The starting design is a 118-residue nanobody that sits against a largely helical face of Proton pump-interactor 1-like, a protein from fabid plants. All structures and binding changes here are computed predictions, not observations.

Target: MKALRDDNRQFKSIIDEKIKEIEPLNQALGKLRNANNVGRNGGLCSSEEELNAVIQSLQYHIQHESIPLSEEKQILREIKQLEGTREKVIANAAMRTKLQDSMVQKEALQDQVKVRNVKLNPILFY

Starting design: QVQLVQSGGGLVQAGGSLRLSCAASVRITSLRYIGWYRQAPGKQRELVADISGGGRTFYADSGKGRFTISRDNAKNTVYLQMNRLKPEDTAVYYCHALRRSGGWSAAWGQGTQVTVSS

The two are predicted to dock like this:
């Protein structure tokens, strides 16, 4: 019985550390989501894979389509703008992954604490 | 986010025809491009055909003269008619849309297998 209580205290300590990791990530991602001047992701792709797909699609059309010179120049400017967002796209995707991993770990530990609390205090549940 | 739902595909003998469909969650005319890419085993994904928001079509050389892209704006759906199919056309076909709305984004359909037997 004492070993279960000691494990629960250790799990609750780890849960508190995960909450401290999660809160600033949620605030940072929430600020990006709520910035109305640039939309949900500030005009950013949600991942580097999406960014690469968009750039490759635009490059393909310039190389393989006959388009007006003014339109080609506009697409080239847009490609340059998209390349300039790469580091931010990668950083934001990493924040979302870390947030999700920390939340999954926190929820798993909370479930283990709930199971151990039922075993430790059966009178409270009957 | 643009969602693309594909239908069509399957097994067909060489010389046969298939029609692929792709329904978009937004107006087709609001997209910069919508169309199809394909990926054969061990090869890179390649553009097959697309259509711009203004209706301009493009065909890669691999399907030119055999494939026709079309759209039904009322149904938000684009079609790829593939005629005179060859075993070399065997691939997974992906619907792809490129959107410009404040910034650029891409969407992919789930993919559909096209198998052309000799």
């Amino acid at each position: 019985m004492k070993a279960l209580r000691d494990d629960n205290r250790q799990f609750k300590s780890i849960i508190d550390e995960k909450i401290k990791e999660i809160e600033p990530l949620n605030q940072a991602l929430g600020k990006l989501r709520n910035a109305n001047n640039v939309g949900r992701n500030g005009g950013l792709c949600s991942s580097e894979e999406e960014l690469n797909a968009v750039i490759q699609s635009l490059q393909y059309h310039i190389q393989h389509e006959s388009i007006p010179l003014s339109e080609e120049k506009q697409i080239l400017r847009e490609i340059k703008q998209l390349e300039g967002t790469r580091e931010k796209v990668i950083a934001n995707a990493a924040m979302r992954t870390k947030l999700q991993d920390s939340m999954v770990q926190k929820e798993a530990l909370q479930d283990q604490v709930k199971v151990r609390n039922v075993k430790l205090n059966p009178i409270l549940f009957y | 986010q643009v969602q693309l739902v594909q239908s069509g595909g399957g097994l067909v003998q060489a010389g046969g025809s298939l029609r692929l469909s792709c329904a978009a969650s937004v107006r087709i005319t609001s997209l910069r491009y919508i169309g199809w890419y394909r990926q054969a085993p061990g090869k890179q994904r390649e553009l097959v055909a697309d259509i711009s928001g203004g209706g301009r079509t493009f065909y890669a050389d691999s399907g030119k003269g055999r494939f026709t892209i079309s759209r039904d704006n009322a149904k938000n759906t684009v079609y790829l008619q593939m005629n005179r199919l060859k075993p070399e056309d065997t691939a997974v076909y992906y619907c792809h849309a490129l959107r410009r709305s404040g910034g650029w984004s891409a969407a992919w359909g789930q993919g559909t297998q096209v198998t052309v037997s000799s």

Numbering runs sequentially along each chain, and residues are the binder's unless marked as the target's. In CDR3, L98 and W104 cover the target's hydrophobic V54 and L58. Y33, L47, D50 and F58 gather around target Y60, H61, H64 and E65, while R32 and R100 form salt bridges with target E71 and E78. Each trial edits the best design so far, called the reference.

## Trial 1: F58M+L98M

Problem: F58 rests on target Y60, H64 and E65, and L98 on target V54 and L58. Does F58M+L98M weaken predicted binding?

Solution: No, it is about the same, and the reference stays. Both methionines keep those contacts, adding target H61 and S57 respectively. Flexible hydrophobic side chains seem adequate substitutes.

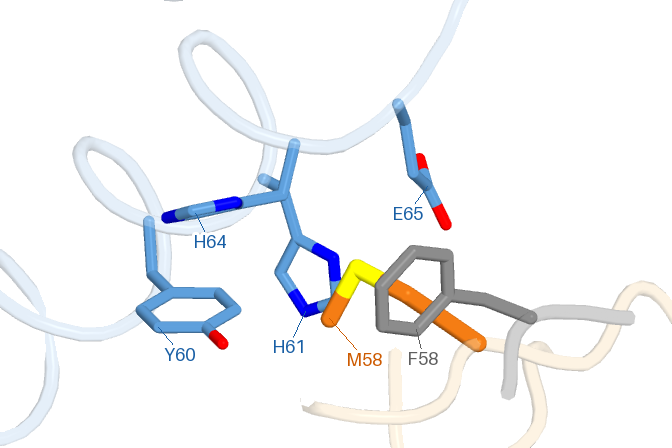
F58M beside target Y60, H61, H64 and E65, with the old side chain gray, the new orange and target residues blue. Only one of the repeated predictions is pictured each time, with dashes for its possible hydrogen bonds; the discussion ignores those that don't recur across predictions.

## Trial 2: D50T+R56P+L98E+S105G

Problem: D50 hydrogen-bonds to target H61, L98 covers the hydrophobic patch, and R56 and S105 only graze the target. Is binding better or worse after these edits?

Solution: Predicted to be worse, with no reliable pose. Placing glutamate on a hydrophobic surface is one plausible cost.

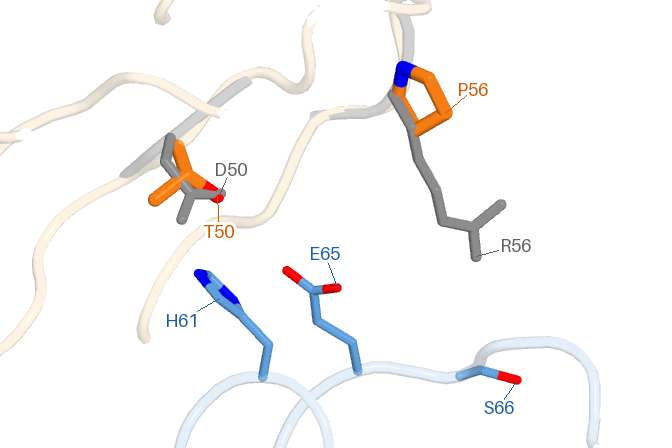
R56P and D50T overlaid on the reference pose, near target H61, E65 and S66.

## Trial 3: A106M

Problem: A106 in CDR3 scarcely reaches target E50 and V54. What affinity change is expected from A106M?

Solution: A large predicted increase, making this the reference. M106 lies against target A53 and V54, and its backbone hydrogen-bonds to target E50. The longer side chain probably fills space that alanine leaves empty.

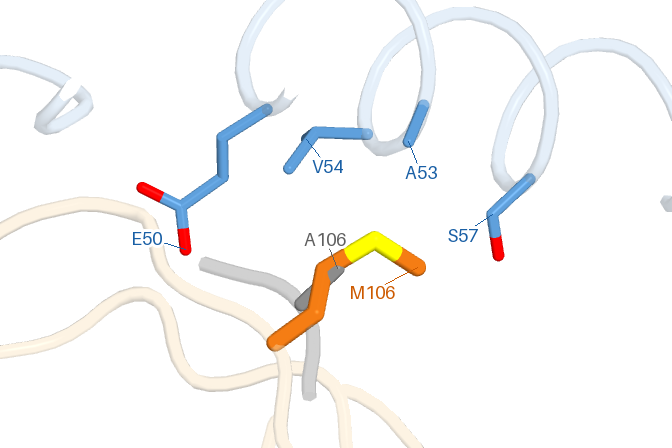
A106M with target E50, A53, V54 and S57.

## Trial 4: G102N+S105R

Problem: In CDR3, G102 brushes target G39, R40 and G43, and S105 brushes target E50. How would the binder fare with G102N+S105R?

Solution: Likely better, and both edits carry forward. N102 hydrogen-bonds to the target backbone at N36 and G43, while R105 forms a salt bridge with target E50. The pose shifts, pairing R56 with target E65 and giving W104 a hydrogen bond to target E78. The added polar contacts may help, but neither edit can be credited alone.

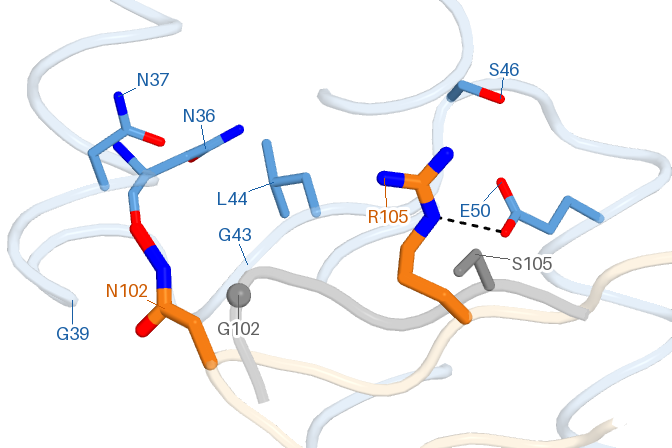
G102N+S105R with target residues including N36, G43 and E50.

## Trial 5: M106W

Problem: M106 nestles against target A53 and V54. What's the verdict on M106W?

Solution: Unfavorable, with far weaker predicted binding and no dependable pose. Tryptophan's rigid rings are probably too bulky for a space that suits methionine.

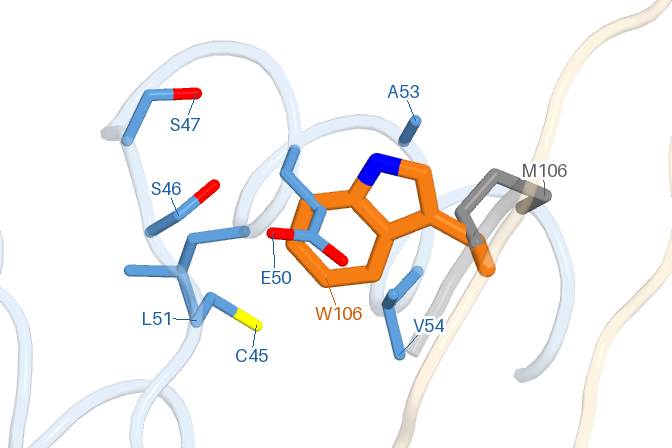
M106W overlaid on the reference pose, near target E50, A53 and V54.

## Trial 6: L98R+N102G

Problem: L98 touches target V54 and L58, and N102 holds the target backbone. Would switching to L98R+N102G improve the design?

Solution: No, a large setback is predicted, and the pose is uncertain. Burying a charge could be responsible, as could loosening CDR3 with glycine.

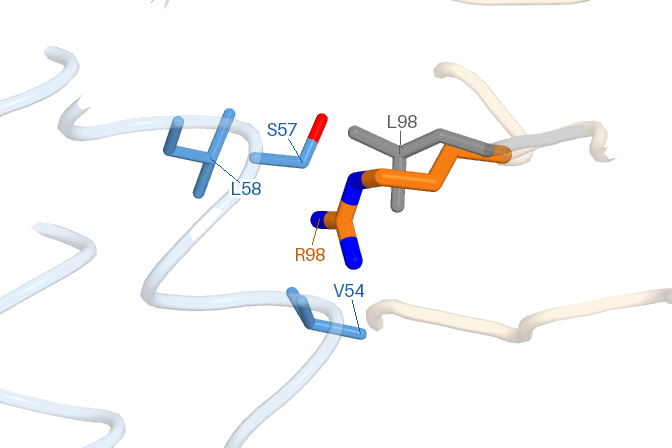
L98R overlaid on the reference pose, near target V54, S57 and L58.

## Trial 7: D50N+L98P

Problem: D50 in CDR2 bonds to target H61, while L98 covers target V54 and L58. Does D50N+L98P make a worse binder?

Solution: Yes, far worse by prediction. In a different pose, N50 hydrogen-bonds to target S57 and H61, but P98 leaves the hydrophobic patch. Proline may distort the base of CDR3.

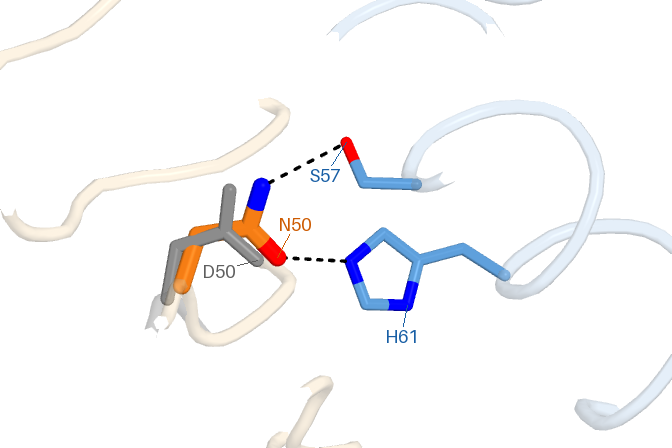
D50N near target S57 and H61, with the old binder overlaid on the new pose.

## Trial 8: Y33F+D50E

Problem: Y33 in CDR1 leans on target H61 and hydrogen-bonds to target E65, and D50 bonds to that same histidine. Does Y33F+D50E leave binding better or worse?

Solution: Worse, as modelled. Both residues still contact target H61, but phenylalanine lacks the hydroxyl that reached target E65. The pose also shifts, breaking R56's salt bridge and F58's contact with target Y60. Either edit could contribute.

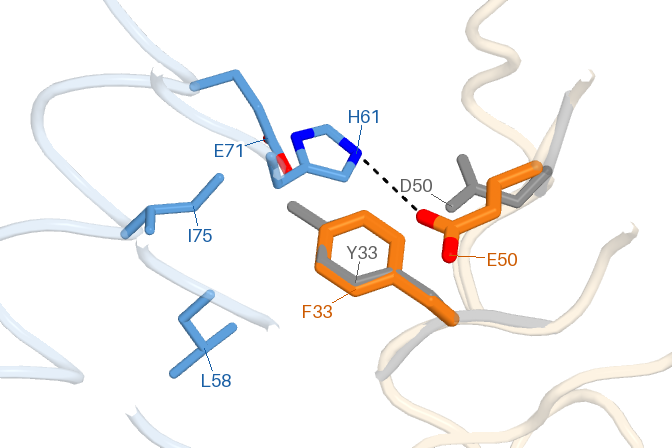
Y33F+D50E near target L58, H61, E71 and I75, with the old binder overlaid on the new pose.

## Trial 9: R32Y+D50E+F58Y+N102G

Problem: R32 pairs with target E71, D50 with target H61, and N102 with the target backbone. F58 covers target Y60, H61 and H64. What affinity change should these edits bring?

Solution: A large predicted decrease. Y32 reaches target L58 and E71, and the new glutamate keeps the histidine bond, but Y58 and G102 make only glancing contact. Lost aromatic packing is a plausible contributor.

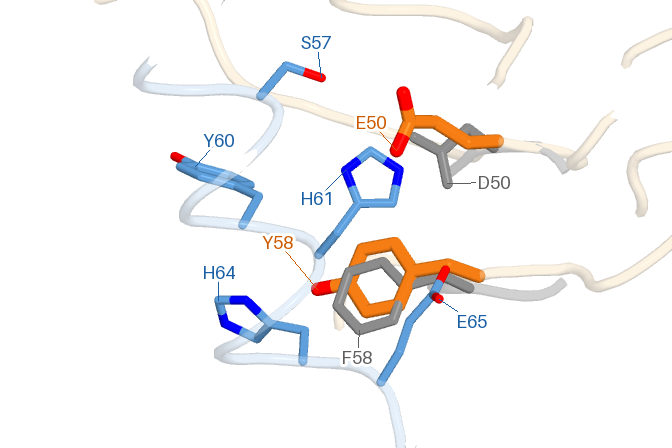
F58Y and D50E with target S57, Y60, H61, H64 and E65.

## Trial 10: R32Y+I34M+T57P+R100Q

Problem: R32 and R100 form salt bridges with target E71 and E78, while I34 and T57 make no lasting contact. How would a binder with these edits fare?

Solution: Likely better, and all four enter the reference. Y32 hydrogen-bonds to target E71 and lies against target L58 and I75. M34 has no steady contact, and P57 and Q100 only skim the target. Tyrosine's packing may outweigh the lost salt bridges, though its effect is not isolated.

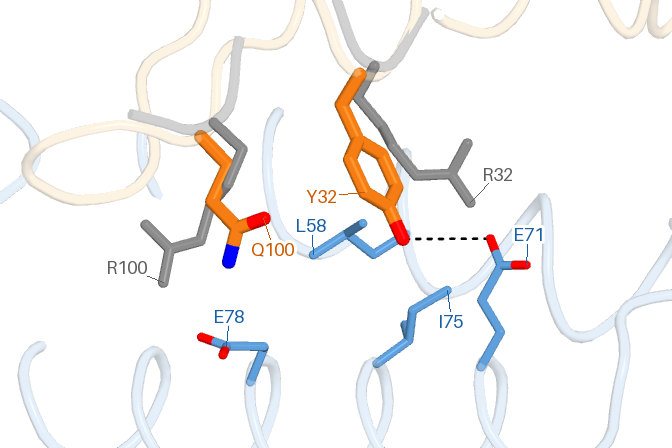
R32Y and R100Q with target L58, E71, I75 and E78.

## Trial 11: Y32W+Y33T+F58I+G103P

Problem: Y32, Y33 and F58 line the target between its L58 and I75, and G103 makes a backbone hydrogen bond with target G42. What's the verdict on replacing all four?

Solution: Strongly unfavorable in the prediction, with no trustworthy pose. Reshaping three aromatic contacts may spoil the fit, and proline restricts a previously flexible backbone.

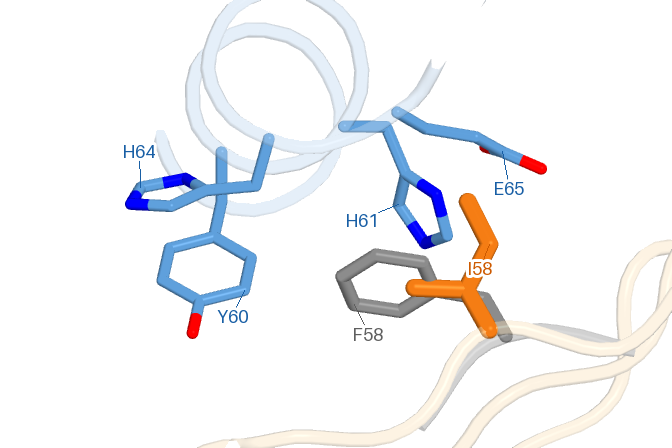
F58I overlaid on the reference pose, near target Y60, H61, H64 and E65.

## Trial 12: G103D

Problem: G103 in CDR3 meets target G42 backbone to backbone. Would G103D be an improvement?

Solution: No, it is a large predicted setback. D103 loses the hydrogen bond and merely brushes target G42 and G43. Such a close approach probably depends on glycine's small size or backbone freedom.

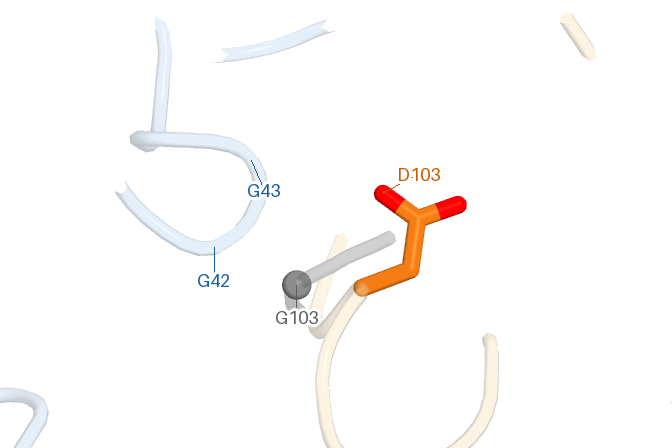
G103D with target G42 and G43.

## Trial 13: D50G

Problem: D50 hydrogen-bonds to target H61. Is the binder worse after D50G?

Solution: Yes, predicted binding is far weaker, and no clear pose emerges. Glycine cannot supply that side-chain bond. Asparagine and glutamate keep it in earlier losing combinations, so the bond seems useful but no guarantee.

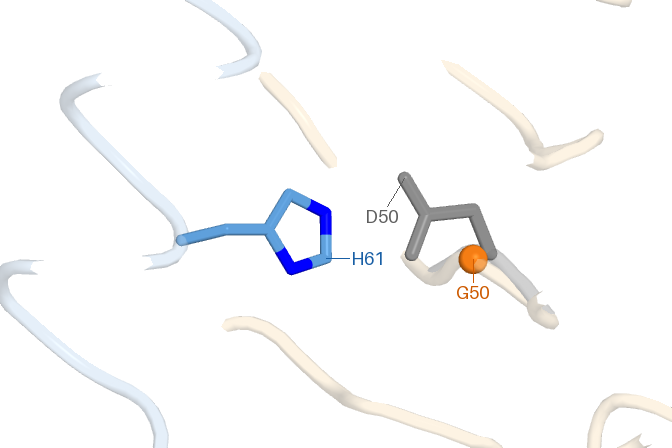
D50G overlaid on the reference pose, near target H61.

## Trial 14: R105G

Problem: R105 lies against target E50 in a salt bridge. Is binding better or worse with R105G?

Solution: Neither; predicted binding is about equal, so R105 stays. G105 only grazes target E50 and V54. The salt bridge apparently adds little, perhaps because water competes for both charges.

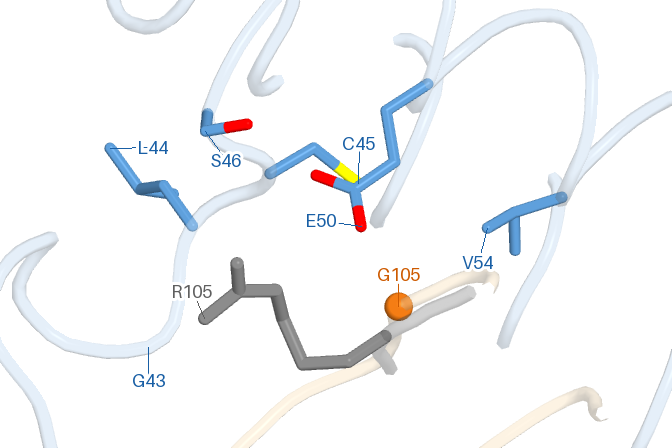
R105G with target residues including S46, E50 and V54.

## Trial 15: P57S+F58V+N102L+R105D

Problem: P57 skims target E65, and F58 covers target Y60, H61, H64 and E65. N102 and R105 engage target N36 and E50. What affinity change is expected from these edits?

Solution: A large computed decrease, without a reliable pose. Valine may be too small to replace the ring, and D105 may repel target E50.

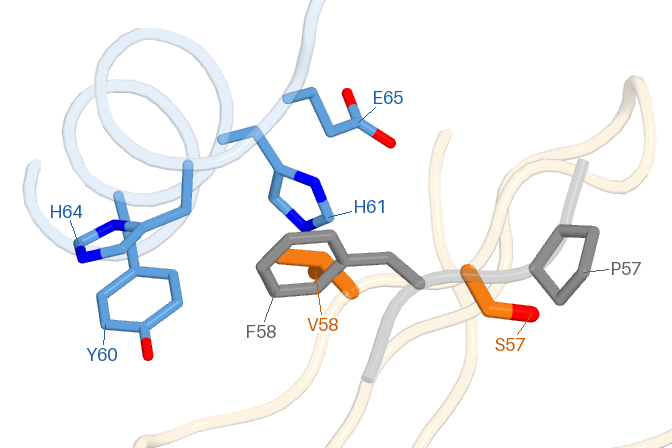
F58V and P57S with target Y60, H61, H64 and E65.

## Trial 16: Y32K+L98R

Problem: Y32 contacts target L58, E71 and I75, and L98 contacts target V54 and L58. How would Y32K+L98R fare?

Solution: Likely far worse, and the binder cannot be placed with confidence. Both edits bring charge to hydrophobic surface, where shedding water is probably costly.

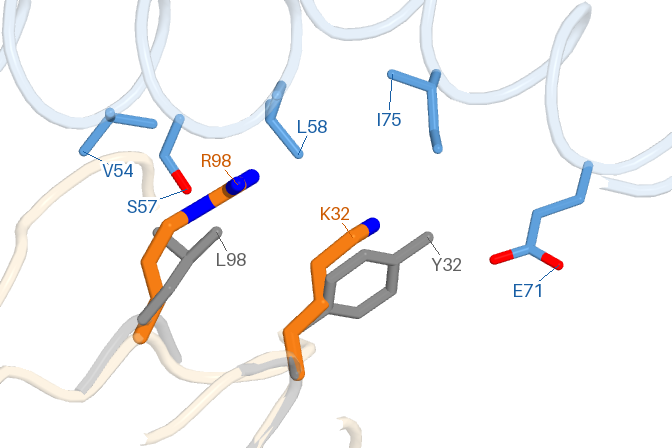
Y32K+L98R overlaid on the reference pose, near target V54, S57, L58, E71 and I75.

## Trial 17: N102T

Problem: N102 hydrogen-bonds to the backbone of target N36. What's the verdict on N102T?

Solution: Neutral, with predicted binding about unchanged, so N102 stays. T102 only brushes target G39, G42 and G43, suggesting that the bond is dispensable.

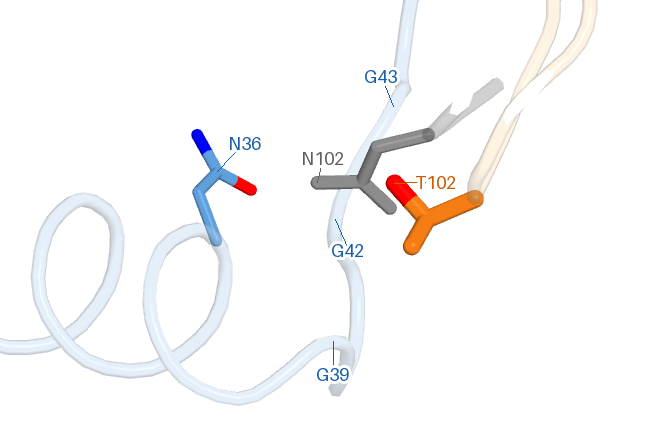
N102T with target N36, G39, G42 and G43.

## What this target wants

The best design comes from trial 10 and carries R32Y+I34M+T57P+R100Q+G102N+S105R+A106M. It is predicted to bind far better than the start, with moderate confidence in the modelled interface.

Final design: QVQLVQSGGGLVQAGGSLRLSCAASVRITSLYYMGWYRQAPGKQRELVADISGGGRPFYADSGKGRFTISRDNAKNTVYLQMNRLKPEDTAVYYCHALRQSNGWRMAWGQGTQVTVSS

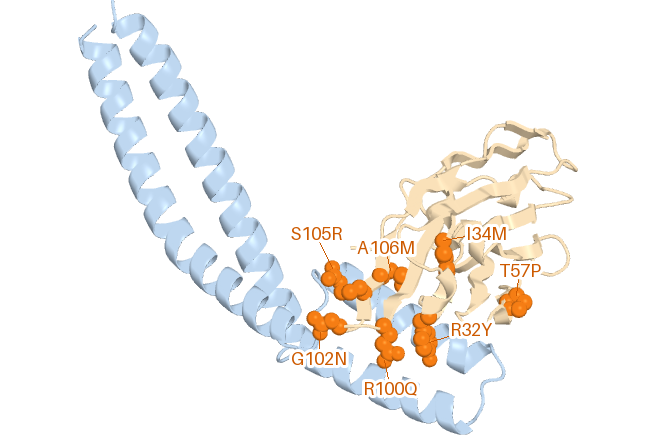
The final complex, with the target pale blue, the binder pale orange and side chains changed from the start as orange spheres.

The predictions favor hydrophobic cover for target A53, V54, L58, I75 and L82, supplied by Y32, L98, W104 and M106, although W104 is never varied. The clearest gain is methionine at binder position 106, which does far better than alanine or tryptophan. Position 98 appears to accept leucine or methionine, while every combination placing a charge or proline there loses.

They also favor D50 facing target H61, with Y33 and F58 alongside, and glycine at 103 against the target's G42 loop. D50G and G103D are each very costly alone, whereas the case for those two rings rests on combined edits, and methionine appears tolerable at 58.

Binder positions 102 and 105 are more forgiving, since either can give up its polar contact at little predicted cost. The predictions mainly discourage charge on the hydrophobic patch, excess bulk at 106, and disturbing D50 or G103.